# Tuning a minibinder against transcription elongation factor 1 homolog

The surface this binder covers has an acidic helix, loops carrying aromatic side chains, and a bit of strand at one edge. It belongs to transcription elongation factor 1 homolog from Protostomia, and the 94-residue minibinder meets it mainly with helices 3, 4 and 5.

Target: MGRRRSKRKPPPKRKNIEPLETQFNCPFCNHERSCEVKMDRQRNTGRITCRVCLEDFQTAINYLSEAIDVYSDWIDACESANQ

Starting binder: SELEEVEKEIEKLEENPPSDKEEAYKEVKALIKKLEEKGYLSPGQVKMVEAIYEDAFRHKGGFRYRLKRLLRIILFLFQLQNGRLKYVRLRRRQ

A model of the two together, with the target as the first chain:
């Protein structure tokens, strides 16, 4: 059954987003793609959590923030703590 | 030492990245390959960094910002992988 050529279109498949931007390697346990970022835009917070070692980090976000920014903020905090 | 020279190379690129997108693309890609070839990043780290790299160049806006954040991640992972960081936990700020 092919797509109808009329004026009606089905909605696009909800797949457009690759998880590469939201899953990262854990700096504590080094497990691949074990850290996932969750963005709570109503509370303006981003949280990243490793599913393996359960280390986490939370930071303030704004409407321009992306998952990479939360991960990068975590890295910055870790780096500052090492200095 | 070679680690020290590579570390400075990454730091220099992070501090003053090329403003031209195509030139920056080539330099960062060459850096990632160099780190992989020398074993200064693990295979898992390389895969993640390459994925972030490709995503950064897909976005239309904020190219310089995304590039600097990628280079900051590369530097951190390099330092971690090669024993140049002692602590990675936030609570190490004591």
């Amino acid at each position: 059954m092919g797509r109808r050529r009329s004026k009606r279109k089905p909605p696009p498949k909800r797949k457009n987003i690759e998880p590469l931007e939201t899953q990262f390697n854990c700096p504590f346990c080094n497990h691949e793609r074990s850290c996932e970022v969750k963005m709570d835009r109503q509370r303006n917070t981003g949280r990243i959590t490793c599913r393996v070692c359960l280390e986490d980090f939370q930071t303030a976000i704004n409407y321009l923030s992306e998952a990479i920014d939360v991960y990068s903020d975590w890295i910055d905090a870790c780096e500052s703590a090492n200095q | 030492s070679e680690l020290e020279e590579v570390e400075k190379e990454i730091e220099k690129l992070e501090e003053n990245p090329p403003s031209d997108k195509e030139e920056a693309y080539k330099e960062v890609k060459a850096l990632i390959k160099k780190l992989e070839e020398k074993g200064y990043l693990s295979p898992g780290q390389v895969k993640m960094v390459e994925a972030i790299y490709e995503d950064a160049f897909r976005h239309k806006g904020g190219f310089r910002y995304r590039l600097k954040r990628l280079l900051r991640i590369i530097l951190f992972l390099f330092q971690l992988q090669n024993g140049r960081l002692k602590y990675v936990r936030l609570r190490r700020r004591q």

Every structure here, and every gain, loss or tie, is a computational estimate rather than a measurement. Each candidate is made from the best design so far, the parent, and compared with it. Edits are always in the binder.

## 1. F76->S and R89->Q

As a result of F76->S and R89->Q, predicted affinity is lost. In the parent, F76 in helix 4 rests on target P27, I75 and C78, while R89 in helix 5 lies against target F28 and forms a salt bridge with E55. The candidate has no reliable pose, so its contacts are unknown. Losing the ring, the charge or both could be responsible.

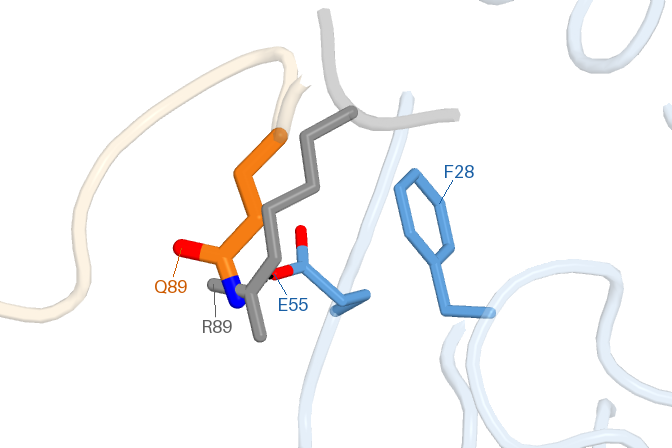
R89->Q near target F28 and E55, with the old side chain gray, the new one orange and target residues blue. Here and below, any dashes link polar atoms that lie close in one sampled model; the text follows the consensus of the predictions, so the two can differ.

## 2. D55->Y, Y87->S and R91->L

Our calculations indicate that D55->Y, Y87->S and R91->L together favor complex formation. D55 in helix 3 sits uncomfortably near target E21 and E66, whereas the neutral tyrosine hydrogen-bonds to E66. L91 finds target A77 and C78, where arginine had no steady partner, and loop position 87 gives up its backbone hydrogen bond to N82. Less repulsion and added nonpolar contact plausibly both help. This becomes the parent.

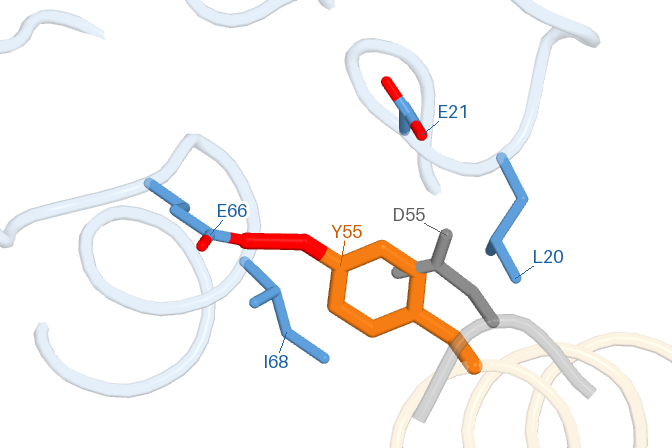
D55->Y with target L20, E21, E66 and I68.

## 3. L80->S, R89->E and L90->I

L80->S, R89->E and L90->I, when placed in the parent, shift predicted binding unfavorably. Positions 80 and 89 only graze the target to begin with. The clearer change is in helix 5: L90 lies on target F28 and C78, but I90 meets A81 instead, and binder L91 loses target A77. A less well seated helix may be the cost, so the parent stays.

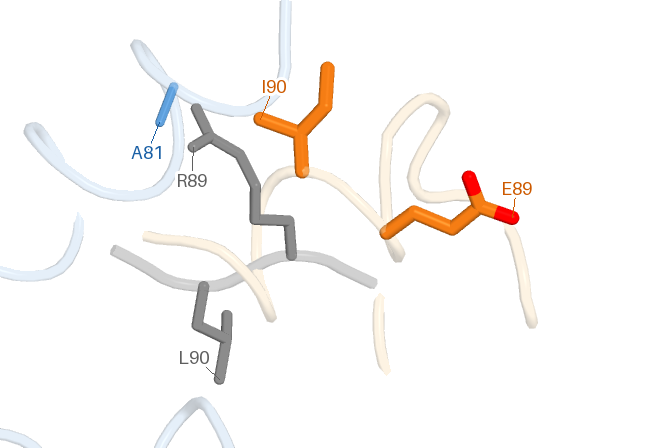
L90->I and R89->E near target A81, with the old binder laid onto the new pose.

## 4. K47->Y and R66->W

With K47->Y and R66->W, the candidate is expected to bind less strongly than the parent. Binder R66, in helix 4, forms salt bridges with target E66 and D69. Tryptophan lies against I68 and D69 but cannot pair with their neighborhood's negative charge, the likeliest problem. Position 47 merely loses a faint contact with target E32. Neither edit is kept.

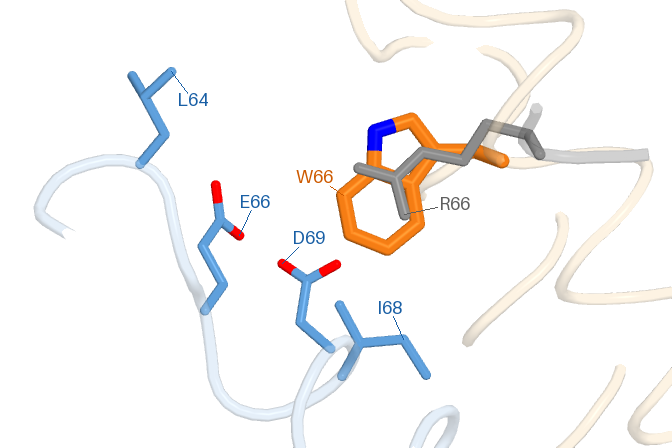
R66->W with target L64, E66, I68 and D69.

## 5. M48->V

M48->V vs. the parent in modelled binding: a large advantage to the parent. M48 reaches from helix 3 to target F24, N25 and Y71, and with valine no dependable pose emerges. This lone edit shows that the position matters. Valine is probably too short, and its beta-branching also suits helices poorly.

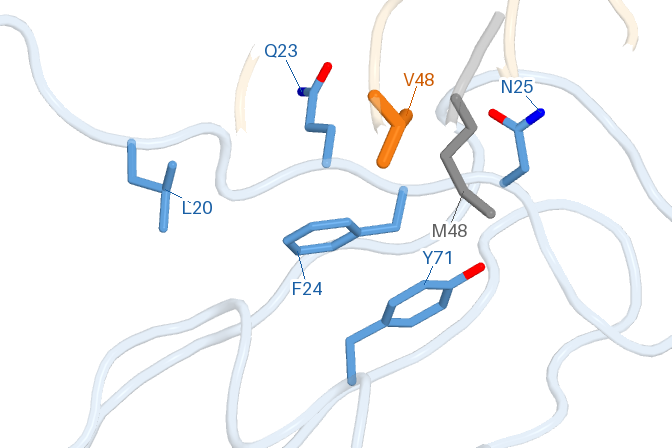
M48->V with target L20, Q23, F24, N25 and Y71.

## 6. Y55->I and R66->Q

With Y55->I and R66->Q, a great deal of predicted affinity is lost. In the parent, both positions engage target E66, and R66 also pairs with D69. Isoleucine has no hydroxyl and glutamine no charge, so the acidic patch presumably loses its partners, though the pose is too uncertain to check. The parent stands.

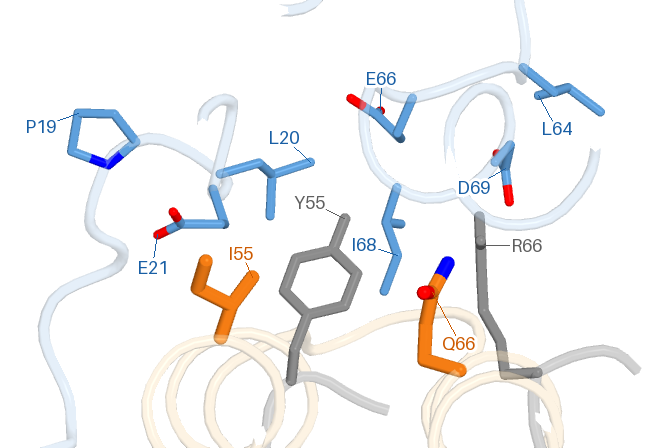
Y55->I and R66->Q with target P19, L20, E21, L64, E66, I68 and D69.

## 7. L80->V and L85->Y

The calculations indicate that L80->V and L85->Y favor the complex. In the loop before helix 5, Y85 keeps leucine's contact with target N82 and adds a hydrogen bond to E79. V80 gives up only a glancing contact with target P27. The tyrosine looks like the useful half, but both edits carry forward.

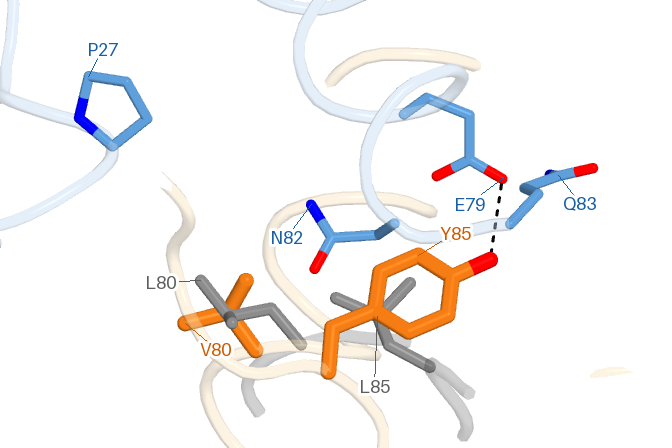
L85->Y and L80->V with target P27, E79, N82 and Q83.

## 8. F76->I and R93->H

F76->I and R93->H shift computed binding sharply for the worse. F76 spans target I75, C78 and E79, while isoleucine holds only I75. Position 93 has no steady contact either way. New contacts appear elsewhere, including an unwelcome approach of binder E14 to target E79. Poorer coverage of the target helix is a reasonable suspect, and the candidate is dropped.

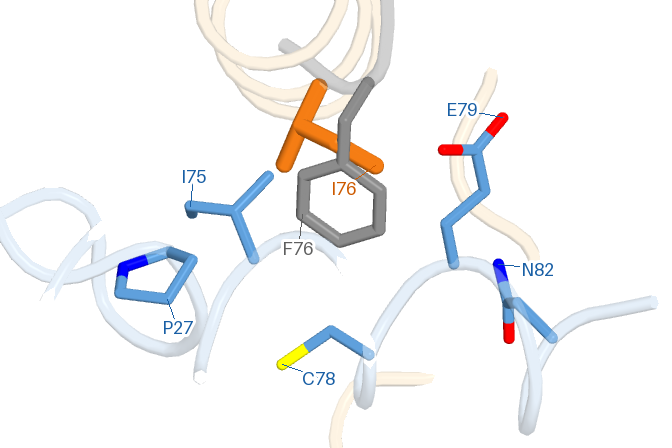
F76->I with target P27, I75, C78, E79 and N82.

## 9. K47->R, M48->Q, V88->P and R89->K

The candidate carrying K47->R, M48->Q, V88->P and R89->K is predicted to bind more strongly than the parent. R47 gains a salt bridge with target E32. Q48 still lies against N25 and Y71, and its amide hydrogen-bonds to the N25 backbone and to Y71. P88 settles on target F28, while K89 loses arginine's bridge to E55. The credit cannot be divided, and all four enter the parent.

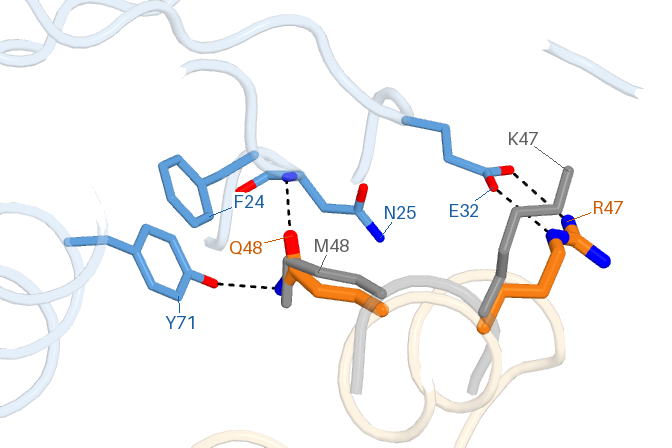
M48->Q and K47->R with target F24, N25, E32 and Y71.

## 10. Y85->H

Y85->H vs. the parent: the predicted advantage goes to the parent. Y85 rests on target N82, whereas histidine makes no steady contact. The smaller ring seems unable to bridge the gap to the end of the target helix, so tyrosine stays.

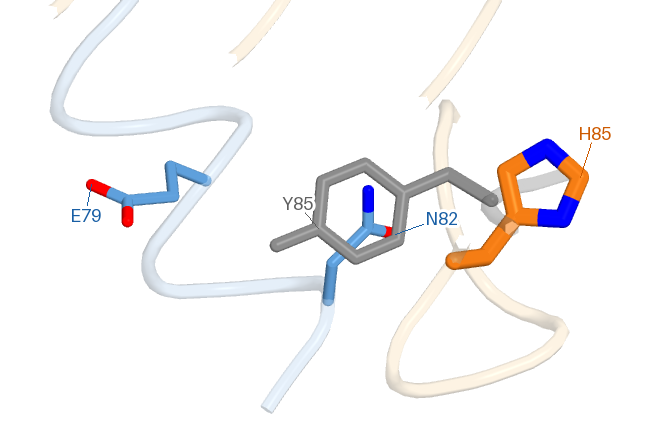
Y85->H with target E79 and N82.

## 11. Y65->P, R66->W, S87->N and L90->Y

As a result of Y65->P, R66->W, S87->N and L90->Y, modelled affinity falls steeply. W66 again trades the salt bridges to target E66 and D69 for contact with I68. Y90 moves to target E55, leaving leucine's light contacts around F28 and C78. Neither P65 nor N87 engages the target, and proline may disturb helix 4. With several possible culprits, the whole set is discarded.

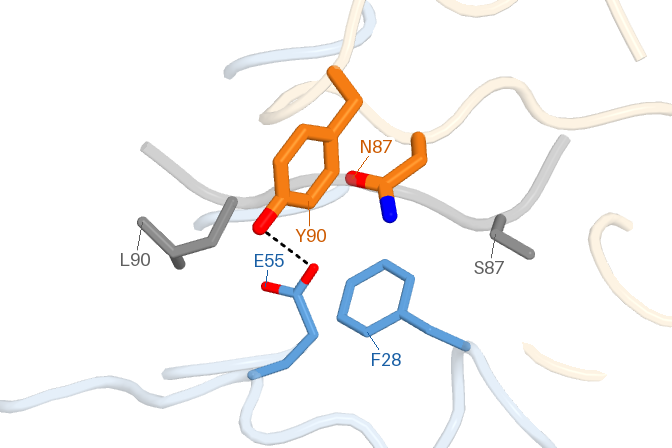
L90->Y and S87->N near target F28 and E55, with the old binder laid onto the new pose.

## 12. R69->D and Y85->F

Our calculations indicate that R69->D and Y85->F strongly disfavor complex formation. Binder R69, in helix 4, pairs with target D69, D73 and D76. Aspartate removes those bridges and puts a negative charge beside target D69. F85 keeps the contact with N82, so the charge reversal is the more likely cause. The parent is unchanged.

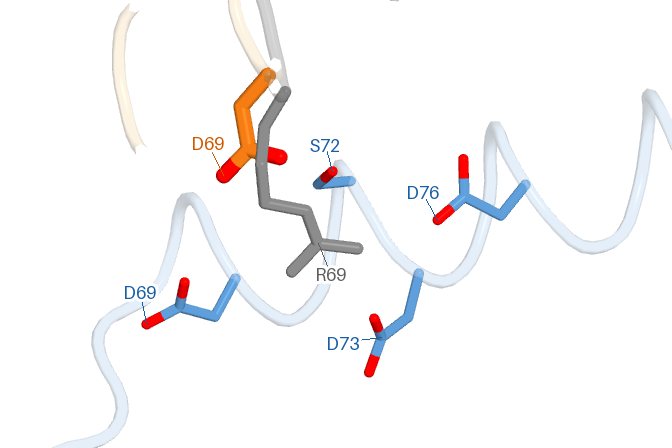
R69->D with target D69, S72, D73 and D76.

## 13. Q48->H, G62->T and L90->E

Placed in the parent, Q48->H, G62->T and L90->E move predicted binding unfavorably. H48 keeps the hydrogen bond to the target N25 backbone but loses the one to Y71. E90 drops leucine's light contacts, and loop position 62 stays out of contact. The pose also shifts, making blame hard to assign. None of these is kept.

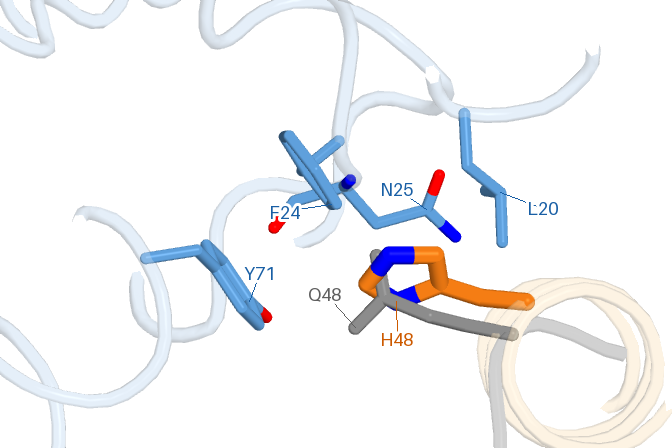
Q48->H with target L20, F24, N25 and Y71.

## 14. Y65->E, R72->A and L90->K

With Y65->E, R72->A and L90->K, the candidate is expected to bind far less strongly than the parent. R72 in helix 4 forms salt bridges with target D76 and E79, which alanine only brushes. E65 loses a faint contact with target D69, and K90 just grazes A81. Making helix 4 less positive probably suits this acidic face badly. The parent remains.

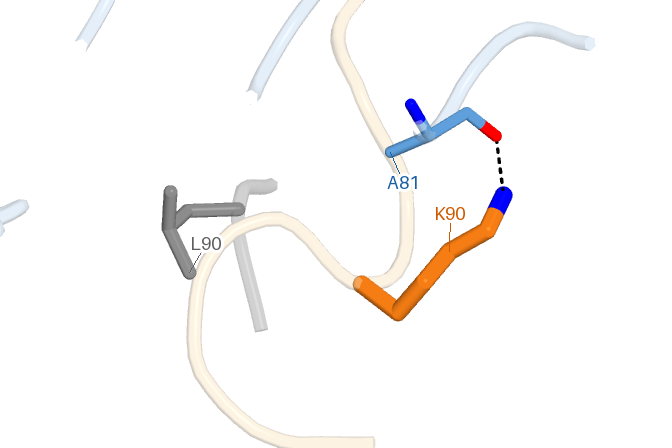
L90->K near target A81, with the old binder laid onto the new pose.

## 15. E7->A

E7->A vs. the parent in computed binding: advantage to the candidate. Position 7, in helix 1, has no steady target contact before or after. Elsewhere, binder F76 gains target P27 and F28, L77 gains P27, and R69 loses its bridge to D69. The contacts do not explain how the edit acts, though reduced negative charge or better helix stability could contribute. A7 joins the parent.

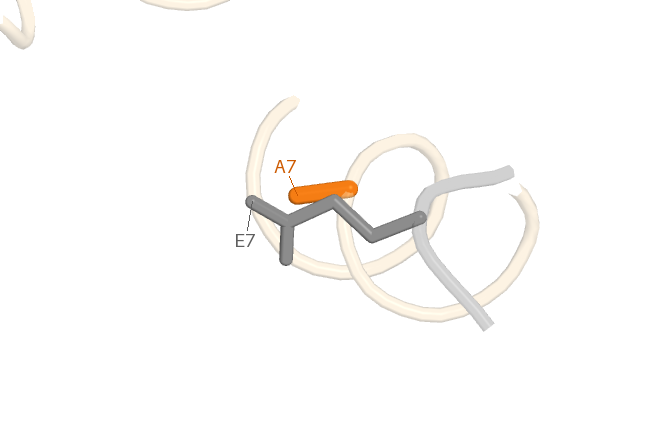
E7->A, with no target residue close enough to draw.

## 16. Q48->F, L77->I and Y85->G

Q48->F, L77->I and Y85->G bring a large loss of predicted affinity. F48 still lies on target F24, N25 and Y71 but cannot make glutamine's hydrogen bonds. I77 loses target P27, and G85 loses tyrosine's contacts with E79, N82 and Q83. The pose shifts, and binder G44 loses its backbone bond to N25. Several anchors appear to go at once, so the parent stays.

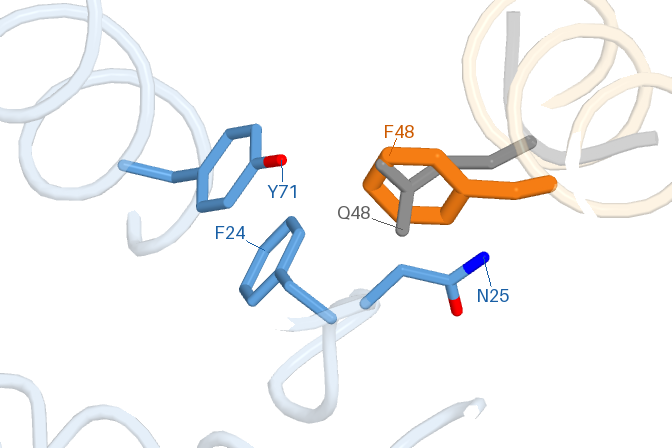
Q48->F with target F24, N25 and Y71.

## 17. E4->D and F76->L

The calculations indicate that E4->D and F76->L favor complex formation. L76 keeps target I75 and C78 while giving up P27, F28 and E79, and binder Q45 gains a hydrogen bond to the target C26 backbone. Position 4 has no steady contact either way. Reduced contact does not readily explain a gain, but leucine does retain C78, which isoleucine lost, and it suits a helix better. Both edits carry forward.

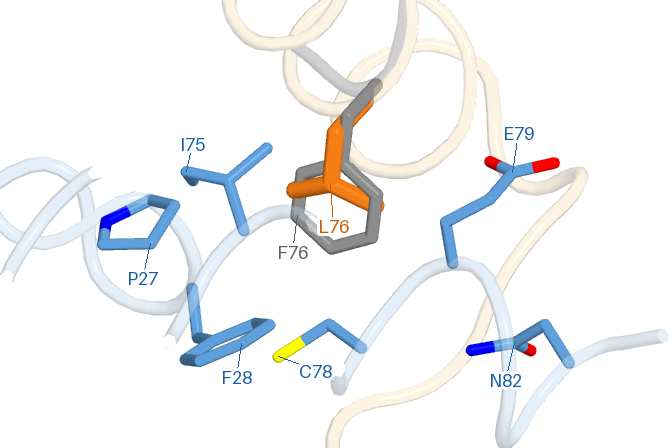
F76->L with target P27, F28, I75, C78, E79 and N82.

## 18. G44->A and K89->R

G44->A and K89->R leave predicted binding about where it is. Positions 44 and 89 keep their backbone hydrogen bonds to target N25 and E55 respectively, which may be why little changes. R89 adds contact with target L54, including a bond to its backbone, without a clear benefit. The parent is retained.

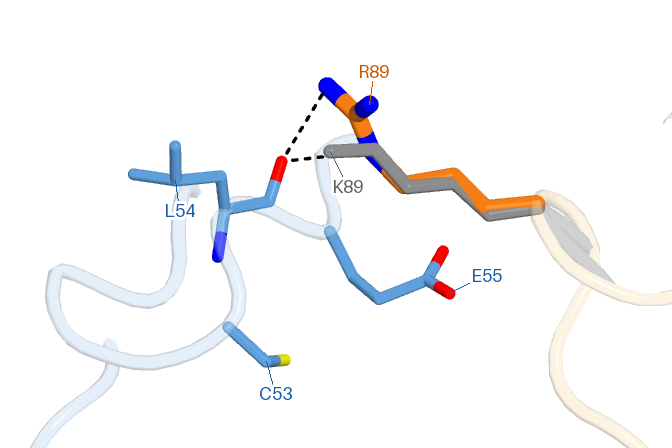
K89->R with target C53, L54 and E55.

## What this target wants from a binder

The best design overall is candidate 17. It has a confidently modelled interface and is predicted to bind far better than the start, carrying E4->D, E7->A, K47->R, M48->Q, D55->Y, F76->L, L80->V, L85->Y, Y87->S, V88->P, R89->K and R91->L.

Final binder: SELDEVAKEIEKLEENPPSDKEEAYKEVKALIKKLEEKGYLSPGQVRQVEAIYEYAFRHKGGFRYRLKRLLRIILLLFQVQNGRYKSPKLLRRQ

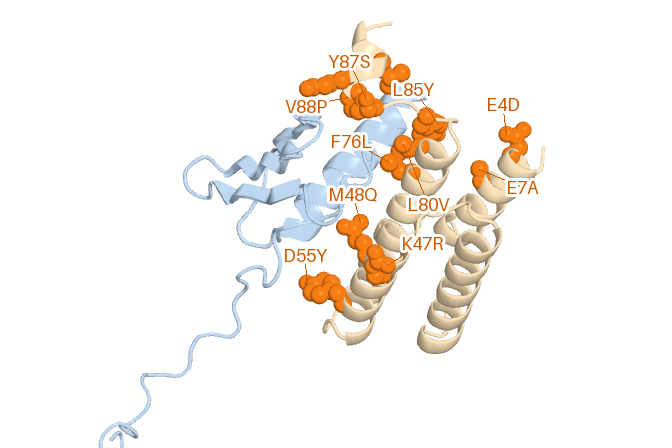
The final complex, with the target pale blue, the binder pale orange and side chains that differ from the start shown as orange spheres.

The predictions favor arginines at binder 66, 69 and 72, facing target E66, D69, D73 and D76, and a neutral hydrogen-bond donor such as tyrosine at 55. At 48 they favor a long, flexible side chain that reaches target N25 and Y71, with glutamine adding hydrogen bonds and neighboring R47 pairing with E32.

They also favor nonpolar cover for target P27, F28, I75 and C78, supplied by binder I73, L76, L77, V80 and P88. Tyrosine at 85 suits the end of the target helix around E79 and N82.

Avoid acids opposite the acidic patches, removal of the helix 4 arginines, valine at 48 and histidine at 85. Be wary of serine or isoleucine at 76 and of replacing L90. Only the valine and histidine warnings rest on lone edits, so treat the others as inferences from combined changes.